Let's begin with the starting design, a 65-residue minibinder that laid its helices across the strands of a cupin from Lightbulbvirus. Every structure here was generated by a model, and every effect on binding was predicted from those interfaces rather than measured.

Here is the target: MKVLKKERVELGKGHILQYILFEWKKLGGIWFYHWKTIDQNRFHTHAFSSIAITLSGSYTQEVMENGVVRTEVVKKLFRPRYLPKRYCHRILKAEPNTWTMVIFGKWIPNWWEYFPDTKTWVKYSWGRKVVNKVKGEVNNWI

And here is the starting binder: MTFTLSKESLAKIVEKALAYALAVIEGKGSPDDPAVQKAASDLREALLDPENRKVFPEIEEEENQ

Predicted structure:
């Protein structure tokens, strides 16, 4: 269990600052993200379902759903967005000093990340422990 | 690494965030649901407390409509 922790999360050539209000993997938690610089080009999913809200700023993302990619600018503040565990996206850019909050449920440890240079979906367990790899195009996810 | 909130601020933010999450779930994710909007306003108020400004300086008051 983590309480009032601040962590740097590396994302491609950029990073975010993660403010963990509390995190208990069996129950859920609350994170704040302070988006610094984003240069992420990898679609990924999450270990949990969550509700995300933008507290300040805005960001541009791509969301993949049923093999189709759409681009979206998330700029409405304090507007809820339910993100199921299988929600698959990548963050293309964010305005400086964008803040988001994530309220998430219990951790189901597996999540996926797509590597376009090798055309491979990588399955992780508990952080970045690789437990499977599946070759294919990004839209073969499901 | 750590960051600092008073026990009162922590408890209040957690309470309002959980109430917000519950309201969103009960309203099936609708941002226009009055209960969701009330919970969002309460959460914003908790985050805008002057004590919390040194942690979240970029969070602004709700835009006038």
């Amino acid at each position: 269990m983590k309480v009032l922790k601040k962590e740097r999360v590396e994302l491609g050539k950029g990073h975010i600052l993660q403010y963990i209000l509390f995190e208990w993997k069996k129950l859920g938690g609350i994170w704040f993200y302070h988006w610094k610089t984003i240069d992420q080009n990898r679609f990924h999913t999450h270990a949990f379902s969550s509700i995300a809200i933008t507290l300040s700023g805005s960001y541009t993302q791509e969301v993949m759903e049923n093999g189709v990619v759409r681009t979206e600018v998330v700029k409405k503040l304090f507007r809820p967005r339910y993100l199921p565990k299988r929600y698959c996206h990548r963050i293309l850019k964010a305005e400086p000093n964008t803040w988001t909050m994530v309220i998430f449920g219990k951790w189901i440890p597996n999540w996926w990340e797509y590597f376009p240079d090798t055309k491979t979906w990588v399955k992780y367990s508990w952080g970045r422990k690789v437990v499977n790899k599946v070759k294919g195009e990004v839209n073969n996810w499901i | 690494m750590t960051f600092t909130l008073s026990k009162e601020s922590l408890a209040k933010i957690v309470e309002k965030a959980l109430a917000y999450a519950l309201a969103v779930i009960e309203g099936k994710g609708s941002p226009d649901d009055p209960a969701v909007q009330k919970a969002a306003s309460d959460l914003r108020e908790a985050l805008l407390d002057p004590e919390n400004r040194k942690v979240f300086p970029e969070i602004e008051e709700e835009e006038n409509q």

The binder's opening loop ran along a target strand, with Met1 and Phe3 making backbone hydrogen bonds to the target's Lys6 and Leu4. Its first two helices covered a largely hydrophobic face, including target Leu21, Ile53, Met101 and Ile103, and reached the target loop carrying Phe78 and Pro80. Farther along, binder Phe56 and Glu58 met the target's Trp99.

## Candidate 1: L43I

Leu43, in the binder's second helix, rested on target Met101. When it became isoleucine, computed binding went down sharply, and the binder could not be placed reliably. The two residues are the same size, so shape probably mattered: isoleucine branches closer to the backbone.

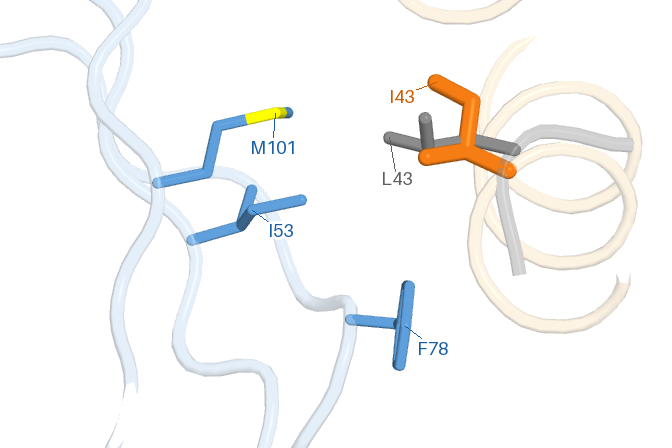
L43I overlaid on the earlier pose, with the old side chain gray, the new one orange, and target Ile53, Phe78 and Met101 blue. Each close-up shows one of several predicted models, with close polar atoms joined by dashes; the text follows the consensus of the predictions, so the two can differ.

## Candidate 2: R44L

Next door, binder Arg44 lay against the target's Phe78. Leucine here was predicted to weaken binding greatly and left the pose uncertain. Arginine can spread its long chain and flat, charged tip over an aromatic ring, which leucine may have been unable to imitate.

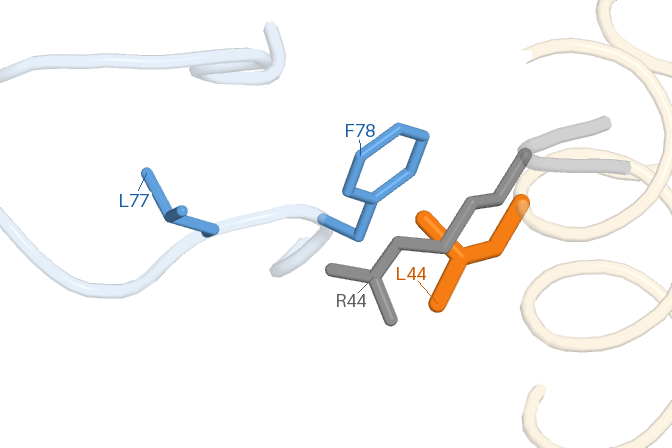
R44L on the earlier pose, beside target Leu77 and Phe78.

## Candidate 3: F3E/A17Y/E58H

Three binder positions changed together. Phe3 had touched target Leu4 through Lys6, Tyr19 and Ile20; Ala17 had faced target Met101 and Ile103; and Glu58 had met target Asn97 and hydrogen-bonded to Trp99. Computed binding fell steeply, with no dependable structure. A charge replacing the ring, or crowding by tyrosine, could have been responsible.

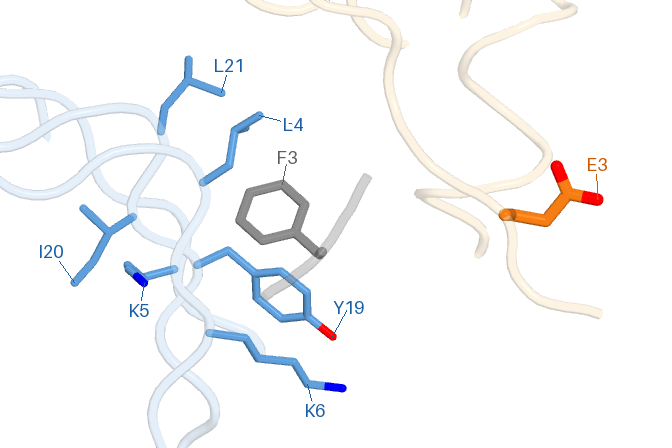
F3E on the earlier pose, among target Leu4, Lys6, Tyr19 and Ile20.

## Candidate 4: F3W

This time only Phe3, nestled between the target's Leu4 and Tyr19, changed. Tryptophan was predicted to weaken binding. Its contacts were uncertain, but the larger ring may have fitted this site less well.

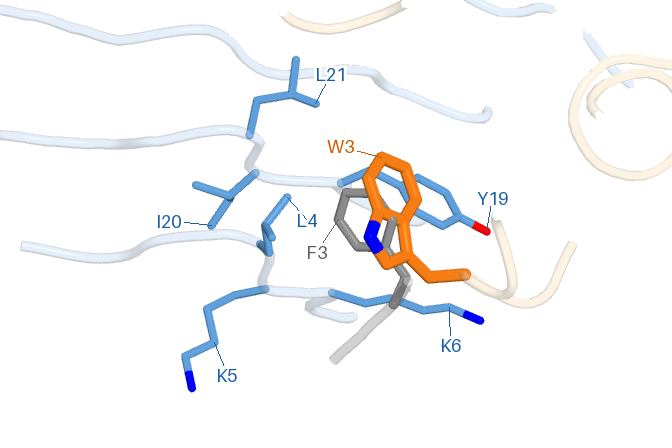
F3W with target Leu4, Lys6, Tyr19 and Leu21.

## Candidate 5: V36Y

Binder Val36 touched the target's Pro80 from the second helix. With tyrosine in its place, computed binding went down and no clear pose emerged. A long aromatic side chain plausibly needed more room than the target loop allowed.

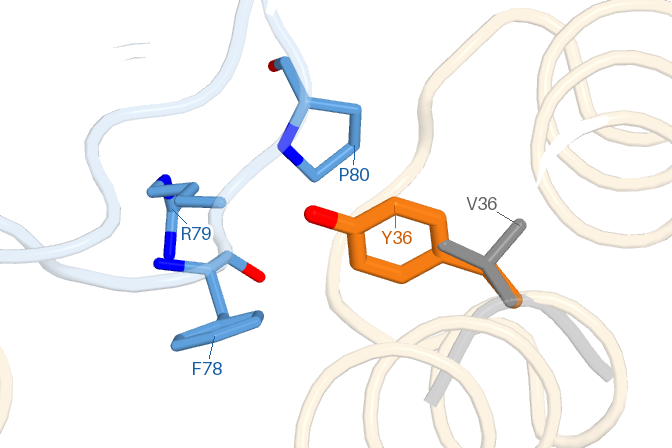
V36Y on the earlier pose, near target Phe78, Arg79 and Pro80.

## Candidate 6: R44M

Methionine now replaced the binder arginine that lay on target Phe78. The result was a large drop in computed binding, with the placement unresolved. A flexible, unbranched chain was apparently not enough to stand in for arginine.

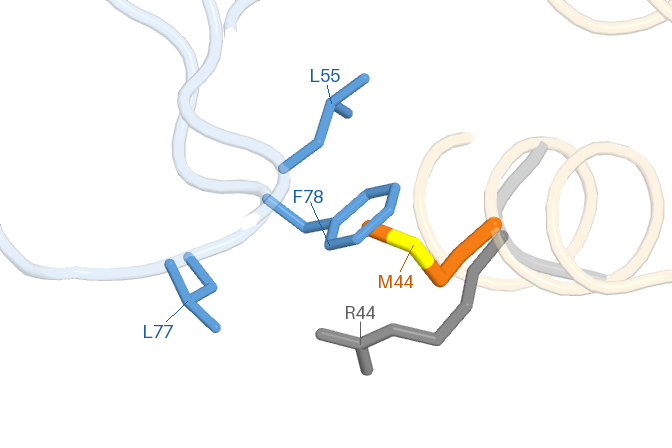
R44M on the earlier pose, with target Leu55, Leu77 and Phe78.

## Candidate 7: A40D

Binder Ala40 only grazed the target's Phe78. Changing it to aspartate was predicted to weaken binding severely. There was no trustworthy pose to inspect, but a carboxylate beside a hydrophobic patch would likely lose water without gaining a partner.

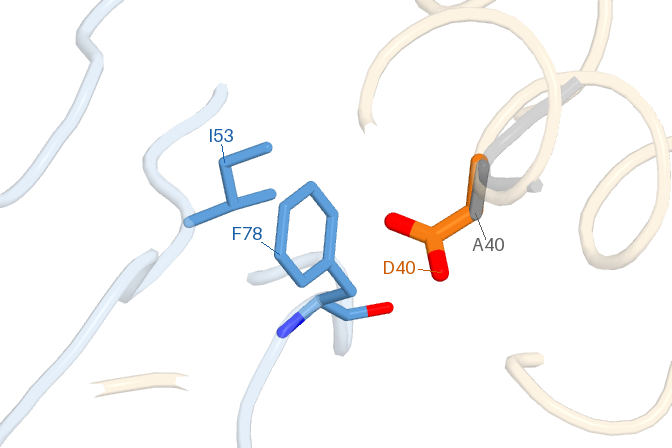
A40D on the earlier pose, facing target Ile53 and Phe78.

## Candidate 8: M1R

The binder's Met1, which leaned on target Lys6 and bonded to its backbone, became arginine. Computed binding stayed about the same, and the change was not kept. The hydrogen bond survived, while packing on Lys6 was lost, as was binder Glu58's packing on target Trp99. This suggests that position 1 worked mainly through its backbone.

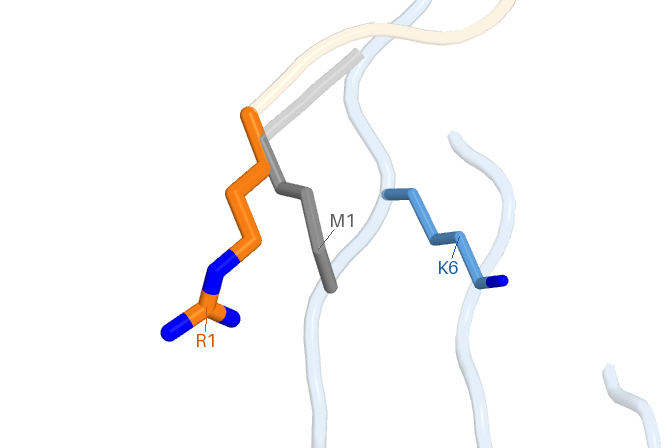
M1R beside target Lys6.

## Candidate 9: R44K/F56N/E58N

Here Arg44 had touched target Phe78, Phe56 had met target Phe32 and Trp99, and Glu58 had met target Asn97 and Trp99. Together, the three binder changes were predicted to weaken binding, and the pose was left in doubt. Losing the ring at position 56 is one plausible cause, though none of the changes was tested alone.

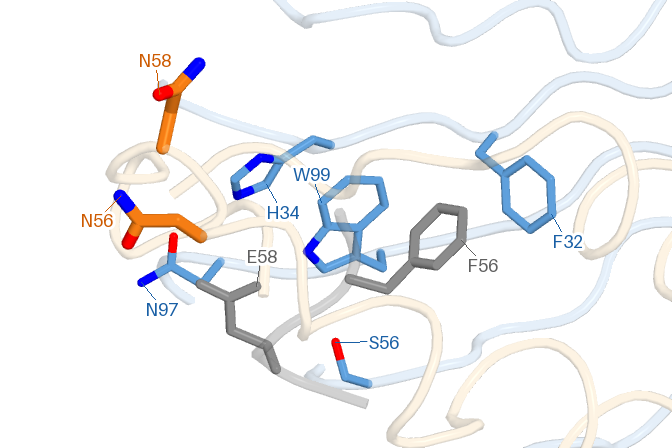
E58N and F56N on the earlier pose, near target Phe32, Asn97 and Trp99.

## Candidate 10: Y20R/L43I/L47M

In the binder's helices, Tyr20 had covered target Ile53 and Pro80, Leu43 target Met101, and Leu47 target Phe32, Leu55 and Phe78. Computed binding went far down, and the new contacts could not be established. L43I had done similar damage by itself, so we learn little about the other two changes.

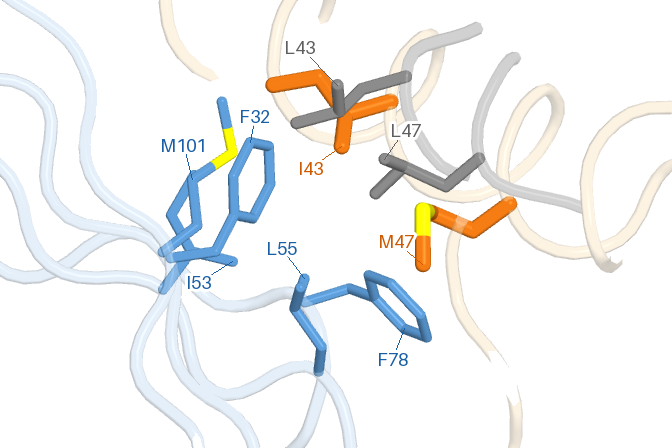
L47M and L43I with target Phe32, Leu55, Phe78 and Met101.

## Candidate 11: Y20L

Tyr20, sitting on the target's Ile53 and Pro80 from the binder's first helix, became leucine. Computed binding went up substantially, and this candidate replaced the starting design as the running best.

Leu20 kept both partners. Elsewhere, binder Val14, Ala17 and Glu58 actually lost their packing on target Leu21, Met101 and Trp99, respectively, so the contacts alone do not explain the gain. Perhaps a smaller side chain with no hydroxyl to accommodate let the helix settle better on this nonpolar patch.

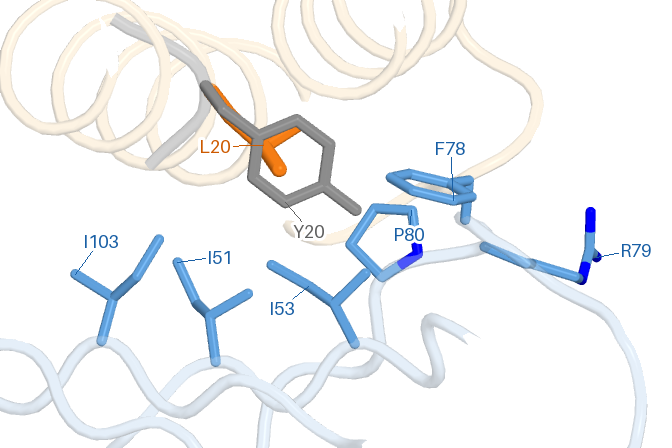
Y20L among target Ile51, Ile53, Pro80 and Ile103.

## Candidate 12: V14I

With Y20L carried forward, binder Val14, which touched target Phe22, grew to isoleucine. Computed binding was essentially unchanged, so valine stayed. Ile14 still met Phe22, while binder Thr2 and Leu10 lost touch with target Lys5 and Leu4. The extra carbon seems to have been tolerated without adding anything.

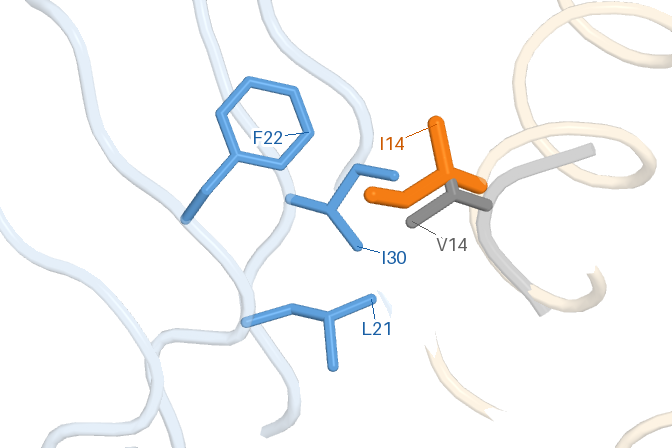
V14I near target Leu21, Phe22 and Ile30.

## Candidate 13: R44N

Asparagine took the place of binder Arg44, against the target's Phe78. This was predicted to weaken binding by a wide margin, and no convincing arrangement was found. A short, neutral amide probably could not cover the ring as arginine had.

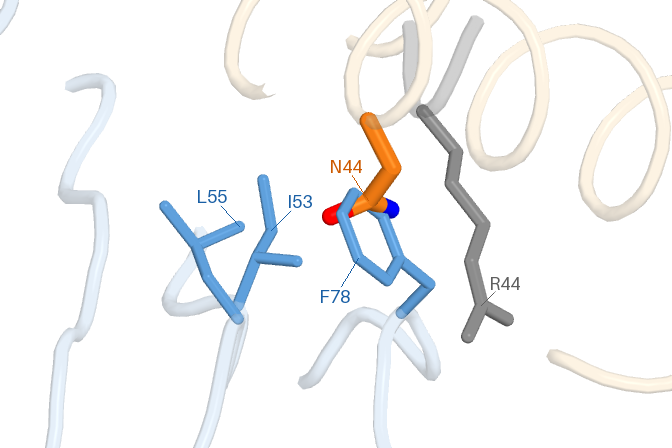
R44N on the earlier pose, with target Ile53, Leu55 and Phe78.

## Candidate 14: F3W/F56A/E58F

Both ends of the binder changed. Phe3 had occupied the site around target Leu4 and Tyr19, Phe56 had touched target Phe32 and Trp99, and Glu58 target Asn97. Computed binding dropped heavily.

The pose shifted and the ends traded places: Trp3 went to target Phe32, Leu55 and Trp99, Phe58 took over Phe3's old site, and Ala56 had no lasting partner. Binder Ile59 gained a backbone hydrogen bond to target Leu4, but Met1 lost its bond to target Lys6. Filling both sites with rings apparently could not make up for the rearrangement.

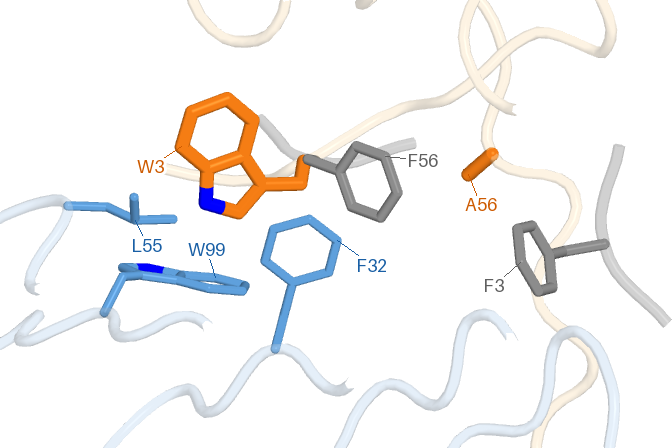
F3W and F56A, with the old binder overlaid on the new pose, near target Phe32, Leu55 and Trp99.

## Candidate 15: I13M/P31F/V55D

Binder Ile13, Pro31 and Val55 had contacted the target's Leu21, Arg79 and Tyr19, respectively. Replacing all three sent computed binding sharply down and left the binder without a reliable position. The loop may have missed proline's stiffness, or aspartate may have spoiled a nonpolar contact; we cannot separate the effects.

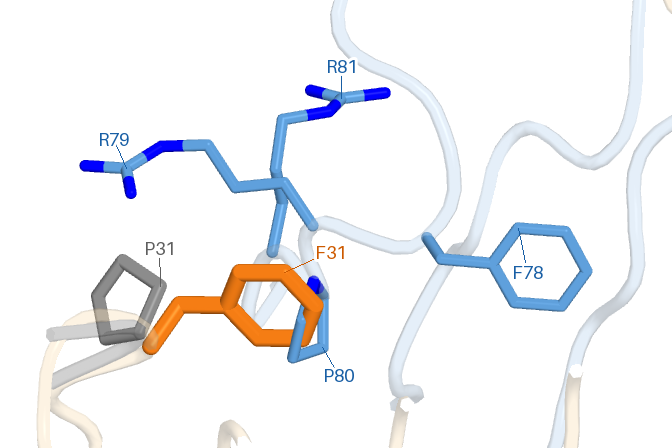
P31F on the earlier pose, alongside target Phe78 through Arg81.

## Candidate 16: M1W/I13S/Q65Y

In the binder, Met1 had paired with target Lys6, Ile13 had rested on target Leu21, and Gln65 had no regular partner. The combination was predicted to weaken binding greatly. The binder adopted a different pose, with Trp1 and Ser13 making no persistent contact and Tyr65 reaching target Trp111. Losing hydrophobic Ile13 may have helped dislodge it.

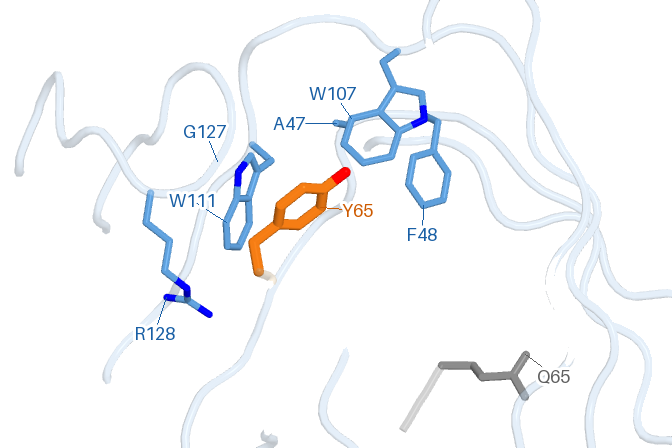
Q65Y, with the old binder overlaid on the new pose, near target Phe48, Trp107 and Trp111.

## Candidate 17: V14M/A17F/A21P

Along the binder's first helix, Val14 had touched target Phe22, and both alanines had faced target Ile103. Computed binding went down steeply, and the geometry was uncertain. Phenylalanine could have crowded a close approach, and proline, which cannot donate a backbone hydrogen bond, could have distorted the helix.

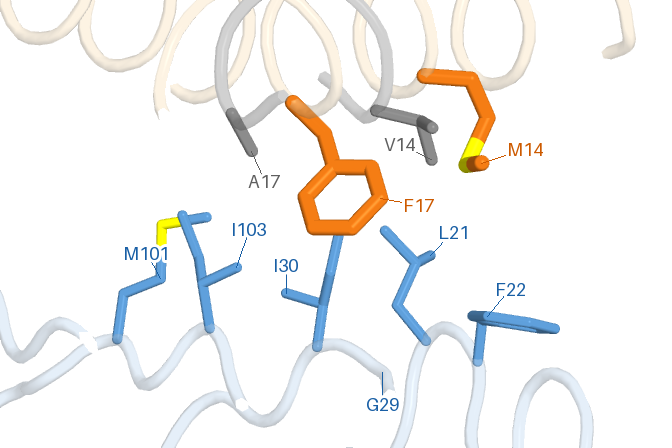
A17F and V14M with target Leu21, Phe22, Met101 and Ile103.

## Candidate 18: A46V/E58N/E60P

Of these binder residues, only Glu58 had a consistent partner, target Asn97. The three changes were predicted to strengthen binding, and all joined Y20L in the running best.

Asn58 hydrogen-bonded to target Asn97 and lay against both it and Trp99. Pro60 found target Ser56 and Leu77, while Val46 remained off the interface. A shorter amide and a stiffer loop may have seated this end better, but no single change can take the credit.

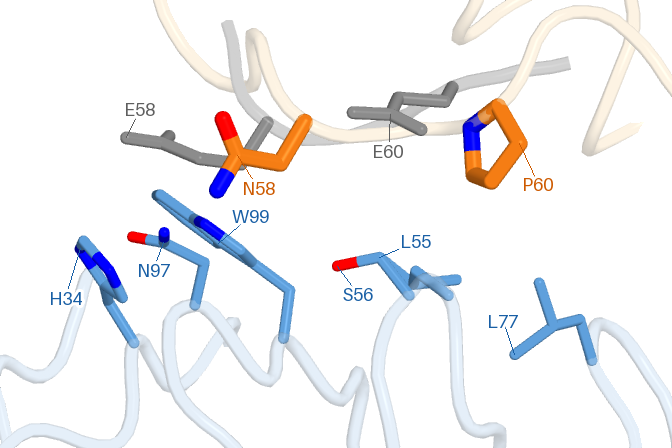
E58N and E60P with target Ser56, Leu77, Asn97 and Trp99.

## Candidate 19: R44N

On this new background, binder Arg44, still against target Phe78, again became asparagine. Computed binding fell a long way. Asn44 did touch Phe78, but the pose shifted: binder Leu5 and Leu10 lost target Leu4, and binder Ile13 lost target Phe32. Mere contact with the ring seems insufficient, and arginine may have helped hold the whole binder in position.

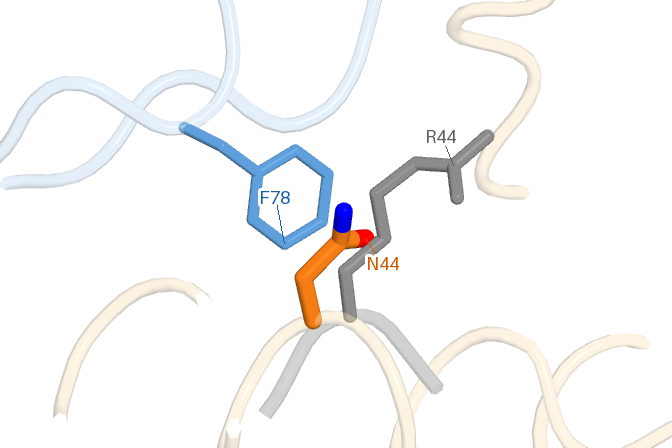
R44N beside target Phe78.

## What the predictions favor

The best design overall was candidate 18, carrying Y20L/A46V/E58N/E60P. Its computed binding was far above that of the start, and its interface was modelled with confidence, including a salt bridge from binder Asp32 to target Arg79.

Here is its sequence: MTFTLSKESLAKIVEKALALALAVIEGKGSPDDPAVQKAASDLREVLLDPENRKVFPNIPEEENQ

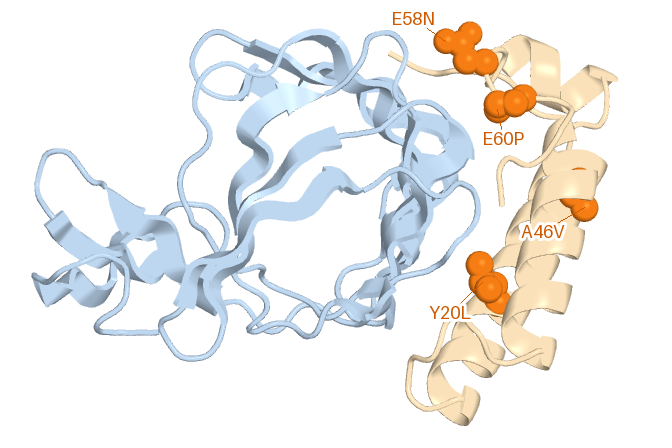
The whole final complex, with the target pale blue, the binder pale orange, and side chains that differ from the start as orange spheres.

So what does this target want? The predictions favor compact nonpolar side chains across the middle of the interface: binder Leu20 on target Ile53 and Pro80, Val36 on target Pro80, and Leu43 on target Met101. The best design also kept its alanines at 17, 21 and 40, and hydrophobic Ile13 and Leu47. Against target Phe78, the preference is for arginine at 44, since every candidate that replaced it lost computed binding.

At the edges, the predictions favor binder Phe3 with backbone pairing to the target strand, and Phe56, Asn58 and Pro60 around target Trp99, Asn97 and Leu77, although those three positions were only tested in combinations. Binder positions 1 and 14 showed some tolerance. The things to avoid are extra bulk at 3 and 36, isoleucine at 43, negative charge at 40, and giving up Arg44.